This site on an SCO1664 family protein from Actinomycetes poses a problem of mixed chemistry. Its strands carry aromatic and aliphatic side chains close to an arginine, while the surrounding loops are rich in acids. A binder has to cover the greasy parts without leaving charged groups stripped of water and unpaired.

Target: MSEPDGLTPPLALAAEGRDGVSVEDAVTLLSAGELSIEGRVMDASNASFYCAVTDGVRTAACVYKPVAGERPLWDFPDGTLAEREVAAYEVSAATGWGIVPPTVYREGPAGPGMVQLWIDVDESVDVGRLMRRRDLERLREIAVFDAVINNSDRKGGHLLPTVDGEVYGIDHGVTFSVDDKLRTV

Starting antibody Fv: VH: EVQLVQSGPEVKKPGASIKVSCRASGYTLTDPGRTWVRQAPGQGLEWMGWIHAILNVSNSAQKFQGRVTMTTDTSTSTAYMEVRSLRSDDTAVYYCARDVWEDSTDEYRDYWGQGTLVTVSS VL: DIVMTQSPLSLPVTLGQPASISCRSSRGDGVEFLGKNLNWFQQRPGQSPRRLIHNRSRQFSGVPDRFSGSGSRTDFTLKISRVEAEDVGVYYCMQYERGQYTFGQGTKVEIK

In silico complex, binder last:
Amino acid sequence: MSEPDGLTPPLALAAEGRDGVSVEDAVTLLSAGELSIEGRVMDASNASFYCAVTDGVRTAACVYKPVAGERPLWDFPDGTLAEREVAAYEVSAATGWGIVPPTVYREGPAGPGMVQLWIDVDESVDVGRLMRRRDLERLREIAVFDAVINNSDRKGGHLLPTVDGEVYGIDHGVTFSVDDKLRTV
Amino acid sequence: EVQLVQSGPEVKKPGASIKVSCRASGYTLTDPGRTWVRQAPGQGLEWMGWIHAILNVSNSAQKFQGRVTMTTDTSTSTAYMEVRSLRSDDTAVYYCARDVWEDSTDEYRDYWGQGTLVTVSS
Amino acid sequence: DIVMTQSPLSLPVTLGQPASISCRSSRGDGVEFLGKNLNWFQQRPGQSPRRLIHNRSRQFSGVPDRFSGSGSRTDFTLKISRVEAEDVGVYYCMQYERGQYTFGQGTKVEIK
């Protein structure tokens, strides 16, 4: 059901005790669905869009970050930030920790880019206080994950607490610089 | 210094169209965002739409959908806004402005055109 | 549709004294998903508008420190700590939501 204001509502991922879409079905929808821009994300460092993606049966809200909208970074090749976001998802999926929301690389209305499932944030959570909770296993998982992908830019806005108590990590475009430092071949 | 320079005032009859231009001059802007706002005489500001010139993506207020077309010419750093099927209540000053799309850390600067008066009268 | 309601619509002020303008959104700041920004604009007589505040409280470049913004959810405030003669004009709040920008009606600030 769409929201009264016309924006596509977030699609809930399946969780214990709650119905929702499997990660696999979400990835399939993001990869193959028809993508349409509904708005823009304000104050993002790269051009980012709030989108609907649909296969005619399901519709989900997602963020779309086209490669053409990426800002140059001094220590990263131009045009690779979207692919690094997808790589972060692949590592997250491989750990089984589910830190990064379903994320794919695909064509969209403004060219190829990253498309990631939109997570409905619990805005009652003080993210700054959350980040100081060293006793939480979830935050330890995220810290280890950040070390694995060489993420040097984890900010409070990069953590998305949900109403069901889950925490996701996003914005992994400035990662994986280790390739230039590991010339073993 | 960056300036947004708009085309001059125009008088139009009902049913005609108007295309207002907005050229960035001085230093070449790399920021692709433009927004259009109008102000009827004695009234408040009304948003019309935005366009991202490089990505060629735009959106307009629902009130204007179907009547307004926004385009850009990046070779001349010029944005255009066309309103079709003009009515007398489209009489207004039309402004273009830089629409900041990307968070620049400490340097938010606001640039507005001087406005273009469009008068629609029979 | 989002409605932005400003209060007061006319605000006579005394030089050197503080002034305050309220803006209420029909939609709460935490209801929409687009990182919505509440903004404040100033339009001096005969001039184009200029933005004073974005993201509820962040000043634009070149805006005097006497202007500050605050608020959350549905209620936002622009304050002028010490009114100066150059502050005469109409002030607008604006909220970005769901691909749409919505201005308030404006508050006309005049020197008593």

Numbering runs sequentially along each chain. Binder residues are marked heavy or light; all others belong to the target. Every structure here is predicted, and every binding outcome is computed from those structures rather than measured.

Each variant is built on and compared with the reference, the best design so far. Initially this is the starting Fv, which gathers heavy Trp50, Leu55, Val57 and Trp101 around Phe49, while light Tyr96 and Tyr101 hydrogen-bond to Arg40.

## Heavy D103E, light F33P

What is the expected affinity change for heavy D103E with light F33P?

A decrease. In the reference, heavy Asp103 in CDR-H3 rests against Asp43 and shares a backbone hydrogen bond with Ala44, while light Phe33 in CDR-L1 lies on Trp118. The variant has no reliable pose. Proline removes an aromatic contact and constrains the loop, but either mutation could be responsible.

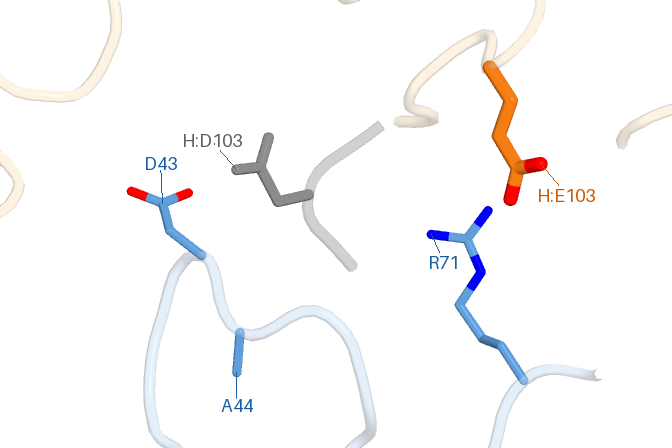
Heavy D103E near Asp43, Ala44 and Arg71, overlaid on the reference pose, with the old side chain gray, the new orange and target residues blue. Each close-up shows one of several predicted models, with close polar atoms joined by dashes; the description keeps to bonds found in a majority of the models.

## Light D29T

Does light D29T push affinity up or down?

Down, by prediction. Light Asp29 in CDR-L1 only grazes Glu123, yet with threonine the complex cannot be placed confidently. So faint a contact does not explain the result.

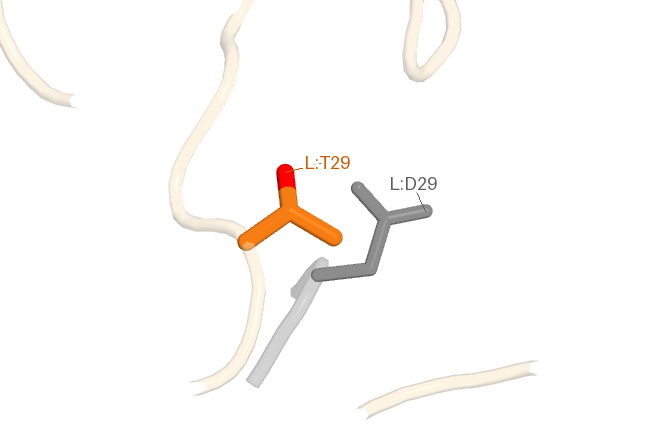
Light D29T overlaid on the reference pose, with no target residue close enough to draw.

## Light L34G, light G99T

Would light L34G with light G99T leave binding unaffected?

No, predicted binding rises. Light Leu34 gives up its contact with Tyr50, and the glycine merely brushes Glu123. In CDR-L3, light Gly99 hardly reaches the target, whereas threonine sits against Leu7 and Gly39. Heavy Trp101 also picks up Ala47, and light Asn37 loses its hydrogen bond to Asp43. Threonine may fill empty space, though the mutations cannot be credited separately. Both enter the reference.

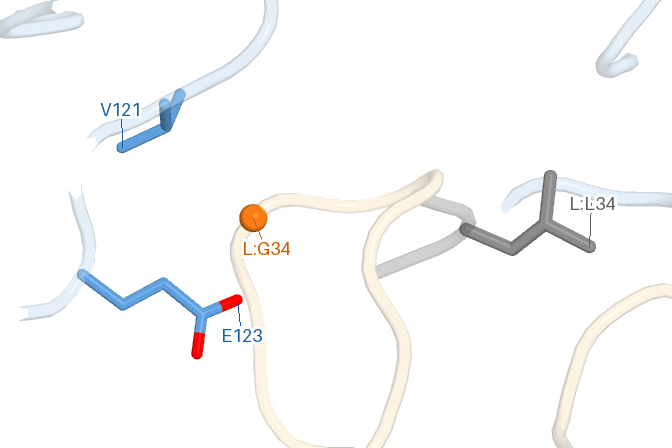
Light L34G near Val121 and Glu123, with the old binder overlaid on the new pose.

## Heavy G33Y

Tighter or looser binding after heavy G33Y?

Much tighter, in the model. Heavy Gly33 in CDR-H1 makes no lasting contact, but tyrosine lies against Arg40. An aromatic face suits arginine's flat, charged end, which probably explains the gain. Light Thr99 also reaches Tyr50, although heavy Leu55, Trp101 and Glu102 lose their packing on Pro66, Arg40 and Arg71, respectively. This variant becomes the reference.

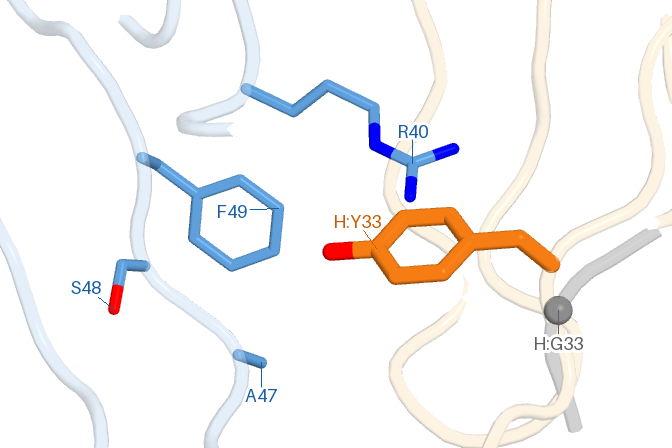
Heavy G33Y beside Arg40, Ala47, Ser48 and Phe49.

## Heavy D103E, light Y96L

Does heavy D103E with light Y96L improve complementarity with the target?

No, predicted binding worsens greatly. Heavy Asp103 now forms a salt bridge with Arg71, which glutamate trades for a hydrogen bond to Ser45. Light Tyr96 in CDR-L3 bonds to the Arg40 backbone and nestles against Arg40 and Met42; leucine keeps none of this. The pose moves, and light Arg98 loses its hold on Arg40, Tyr50 and Trp118. A new salt bridge from light Arg56 to Glu123 evidently cannot compensate.

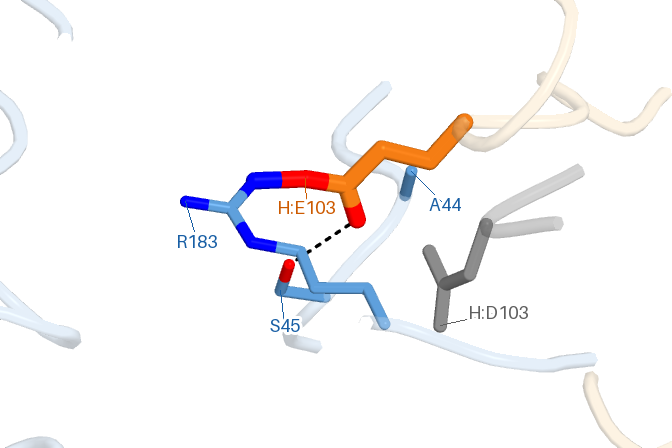
Heavy D103E near Ala44, Ser45 and Arg183, with the old binder overlaid on the new pose.

## Light Y101D

Does the light Y101D variant gain or lose affinity?

It is predicted to lose affinity. Light Tyr101 hydrogen-bonds to Arg40, while the shorter aspartate finds no stable partner despite its complementary charge. Light Tyr96 and Arg98 also lose their bonds to the Arg40 backbone, suggesting that the ring supports the rest of CDR-L3.

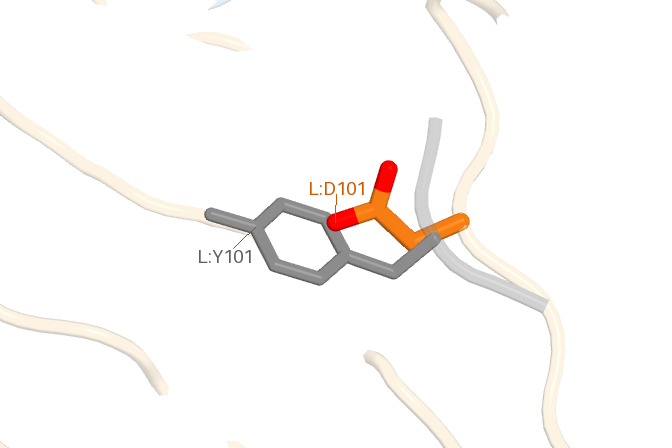
Light Y101D, with the old binder overlaid on the new pose and no target residue within drawing range.

## Heavy N59D, light Y96W

How is affinity expected to change with heavy N59D and light Y96W?

It decreases. Heavy Asn59 in CDR-H2 hydrogen-bonds to the Glu38 backbone; aspartate, lacking a side-chain donor, scarcely touches that residue. Tryptophan at light 96 keeps Met42 but loses Arg40. The binder shifts, bringing light Glu32 onto Trp118 but breaking contacts that include the salt bridge from light Arg98 to Asp120. Either lost hydrogen bond could matter.

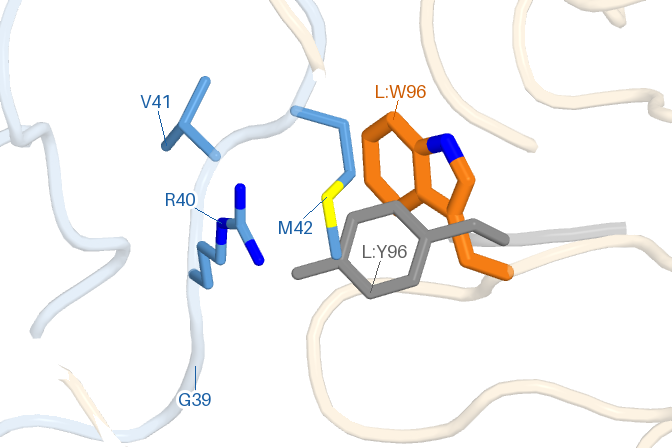
Light Y96W alongside Gly39, Arg40, Val41 and Met42.

## Light R27Q, light T99S

Which way do light R27Q and light T99S move affinity?

Down, according to the model. Light Arg27 only skims Leu7, and glutamine makes no consistent contact. Light Thr99 fits against Leu7, Glu38 and Tyr50, whereas serine barely meets the surface. As the pose changes, light Phe33 gains Tyr50, but light Arg98 loses Arg40, Tyr50 and Trp118. Threonine's missing methyl is a plausible cause, though it is not tested alone.

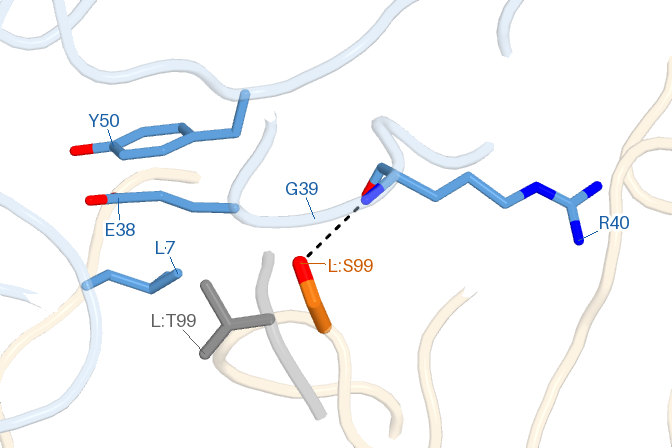
Light T99S among Leu7, Glu38, Gly39, Arg40 and Tyr50.

## Heavy D31G, heavy Y108V

Is it true that heavy D31G with heavy Y108V leaves binding unaffected?

Yes, predicted binding is essentially unaffected. Neither residue at heavy 31 engages the target, and valine forfeits only heavy Tyr108's glancing contact with Asp43. Heavy Trp101 gains Met42 and heavy Glu102 pairs with Arg71, without net benefit. The reference stays.

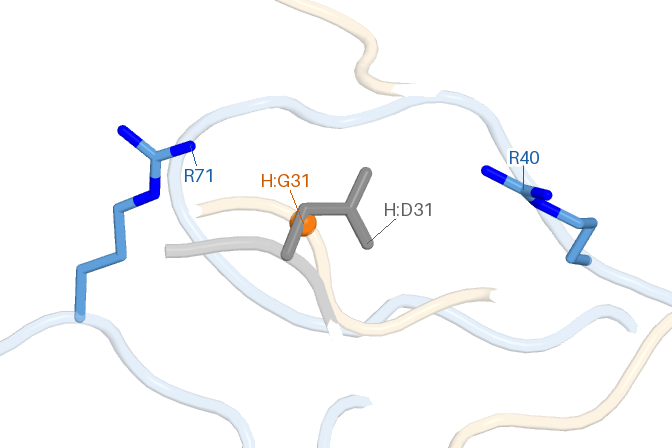
Heavy D31G with Arg40 and Arg71.

## Light E32R

Is binding tighter or looser with light E32R?

Neither, really, in the prediction. Light Glu32 has no regular partner, while arginine leans on Trp118. Light Val31 also gains Glu123, and light Phe33 gains Val41 and Ile170. Added contacts need not add affinity, and the mutation is not kept.

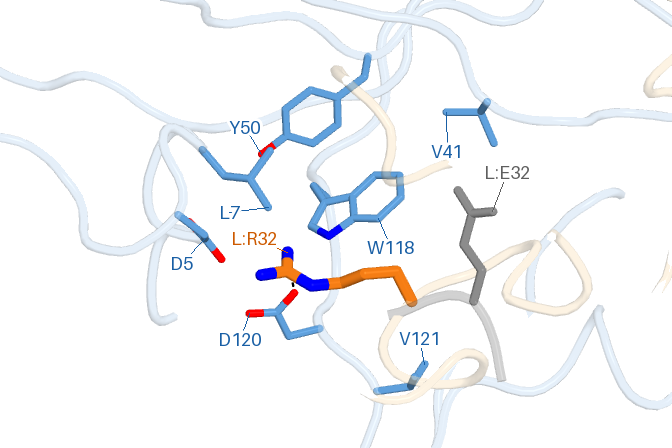
Light E32R near Leu7, Tyr50, Trp118 and Asp120.

## Heavy L55V

Does heavy L55V improve the fit at the interface?

No, computed binding is about unchanged. Heavy Leu55 in CDR-H2 covers Phe49, Ala68, Gly69 and Ala110. Valine keeps all but Gly69, and heavy His52 gains Ala47. The smaller hydrophobic side chain seems sufficient, but leucine stays.

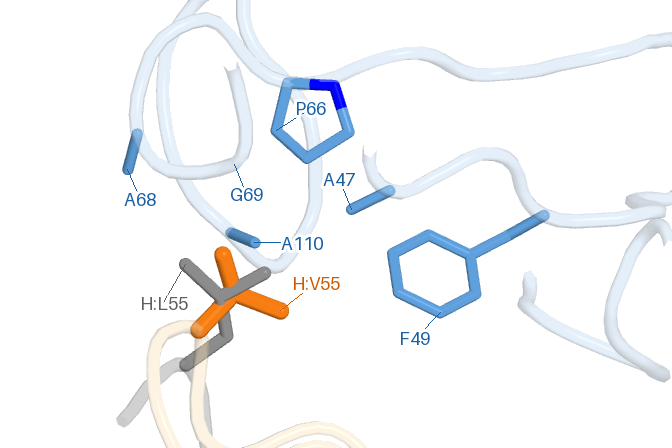
Heavy L55V beside Phe49, Ala68, Gly69 and Ala110.

## Heavy Y33D, light R98Y

Is affinity gained or lost with heavy Y33D and light R98Y?

A great deal is lost, by prediction, and no dependable pose emerges. Aspartate removes heavy Tyr33's ring from Arg40. Light Arg98 touches Leu7, Tyr50 and Trp118, hydrogen-bonds to Tyr50 and the Arg40 backbone, and pairs with Asp120, a salt bridge tyrosine cannot make. The damage cannot be apportioned between them.

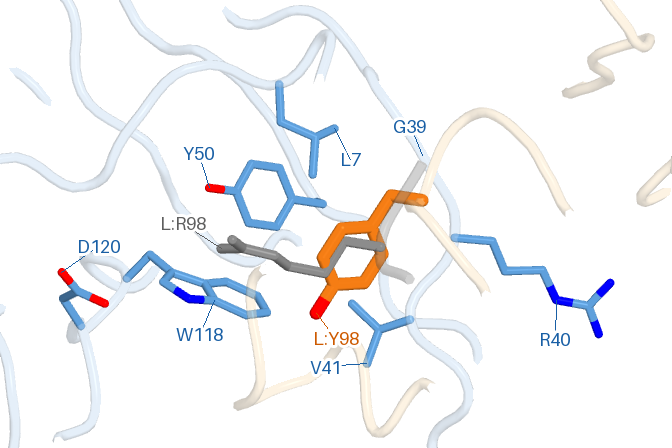
Light R98Y among Leu7, Arg40, Tyr50, Trp118 and Asp120.

## Light Y96L

What affinity change is expected from light Y96L alone?

A decrease. Leucine retains Met42 but loses tyrosine's packing and hydrogen bond at Arg40. The binder repositions, and light Arg98 lets go of Tyr50, Asp120 and the Arg40 backbone. Since tryptophan also loses Arg40, tyrosine's hydroxyl and shape probably matter. The drop is smaller than with heavy D103E included, suggesting that the glutamate adds its own cost.

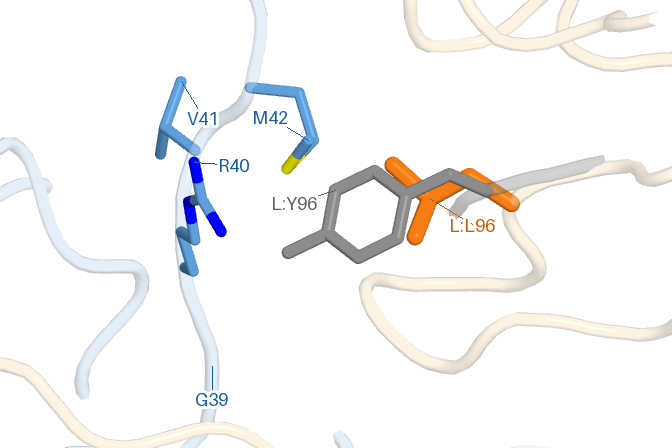
Light Y96L next to Gly39, Arg40, Val41 and Met42.

## Heavy Y33E

Would you expect heavy Y33E to send affinity up or down?

Sharply down, in the model. Glutamate might pair with Arg40 where heavy Tyr33 lies against it, yet no trustworthy pose results. Even glycine allows one, so beyond removing the ring, the mutation may place a charge in poorly hydrated surroundings.

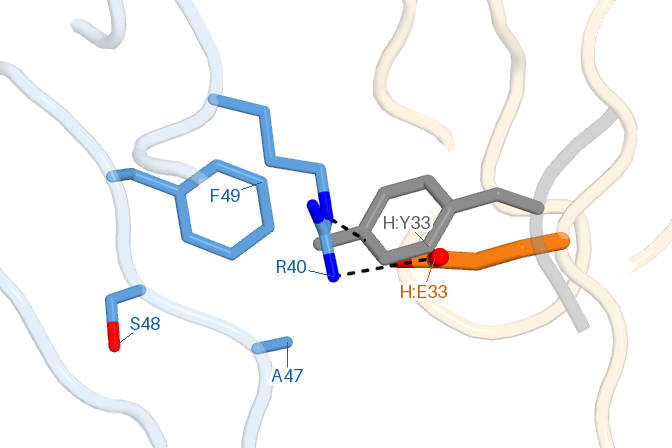
Heavy Y33E with Arg40, Ala47, Ser48 and Phe49.

## Heavy L55Y

Would binding be unaffected by heavy L55Y?

No, predicted binding drops steeply, and the pose becomes uncertain. Leucine and valine both fit against Phe49, Ala68 and Ala110, so tyrosine is probably too bulky for this patch.

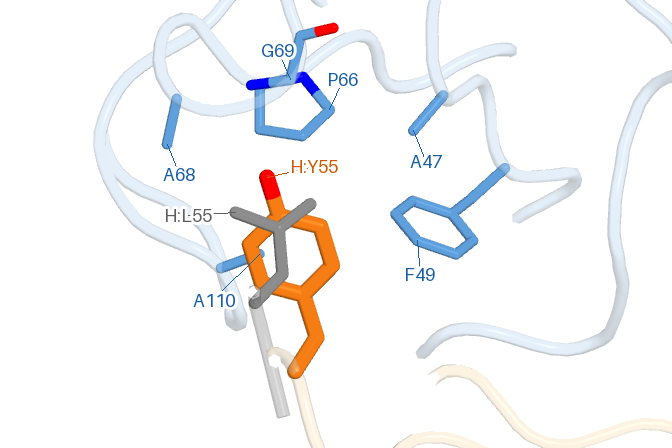
Heavy L55Y near Phe49, Pro66, Ala68, Gly69 and Ala110.

## Heavy D99E

Tighter or looser after heavy D99E?

Tighter, by prediction. Both acids at this CDR-H3 position only brush Arg40 and Met42. However, heavy Trp101 now settles on Asp43 and bonds to its backbone, and heavy Tyr108 reaches Met42, while light Tyr101 loses its hydrogen bond to Arg40. The benefit seems indirect, perhaps through reshaping the loop. The mutation is kept.

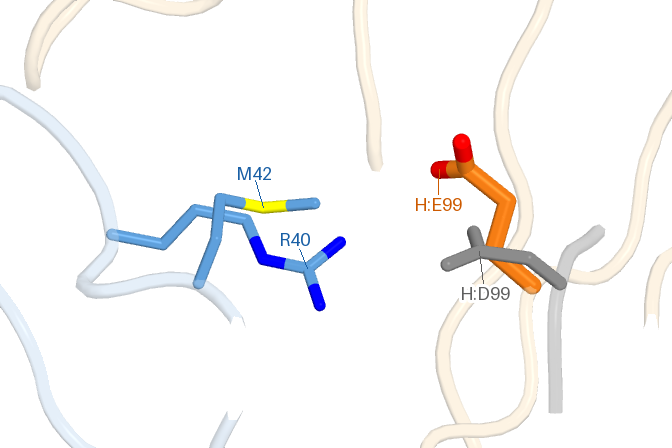
Heavy D99E beside Arg40 and Met42.

## What the target favors

The best design carries heavy G33Y and D99E with light L34G and G99T. Its interface is confidently modelled, and its predicted binding is far better than that of the starting Fv.

Final sequence: VH: EVQLVQSGPEVKKPGASIKVSCRASGYTLTDPYRTWVRQAPGQGLEWMGWIHAILNVSNSAQKFQGRVTMTTDTSTSTAYMEVRSLRSDDTAVYYCAREVWEDSTDEYRDYWGQGTLVTVSS VL: DIVMTQSPLSLPVTLGQPASISCRSSRGDGVEFGGKNLNWFQQRPGQSPRRLIHNRSRQFSGVPDRFSGSGSRTDFTLKISRVEAEDVGVYYCMQYERTQYTFGQGTKVEIK

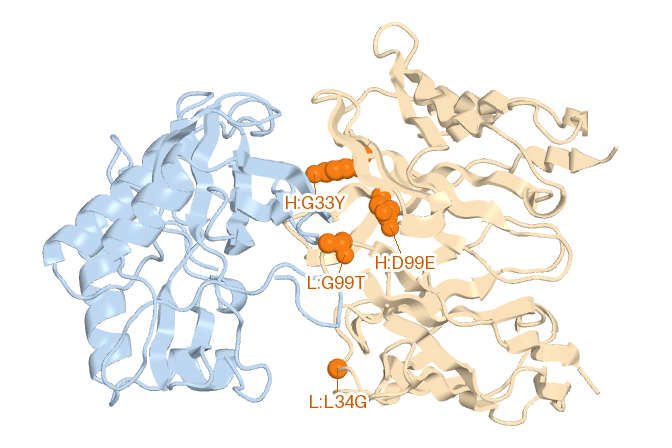
The final complex, with the target pale blue, the binder pale orange and side chains that differ from the start as orange spheres.

The predictions favor aromatic cover for Arg40 and Phe49, supplied by heavy Tyr33 and Trp50, and a compact aliphatic residue, leucine or valine, at heavy 55. Along the Glu38 to Arg40 strand, they favor backbone hydrogen bonds from heavy Asn59 and light Tyr96 and Arg98. Light Arg98 also spans Leu7, Tyr50, Trp118 and Asp120, with light Thr99 filling in beside it, although neither is tested alone. Glutamate is preferred at heavy 99, where it appears to help heavy Trp101 and Tyr108 engage Met42 and Asp43.

They disfavor acids at heavy 33 or light 101, a bulky ring at heavy 55, replacing light Tyr96 and, for unclear reasons, threonine at light 29. Around Arg40, shape and well-placed hydrogen bonds appear to count for more than opposite charge.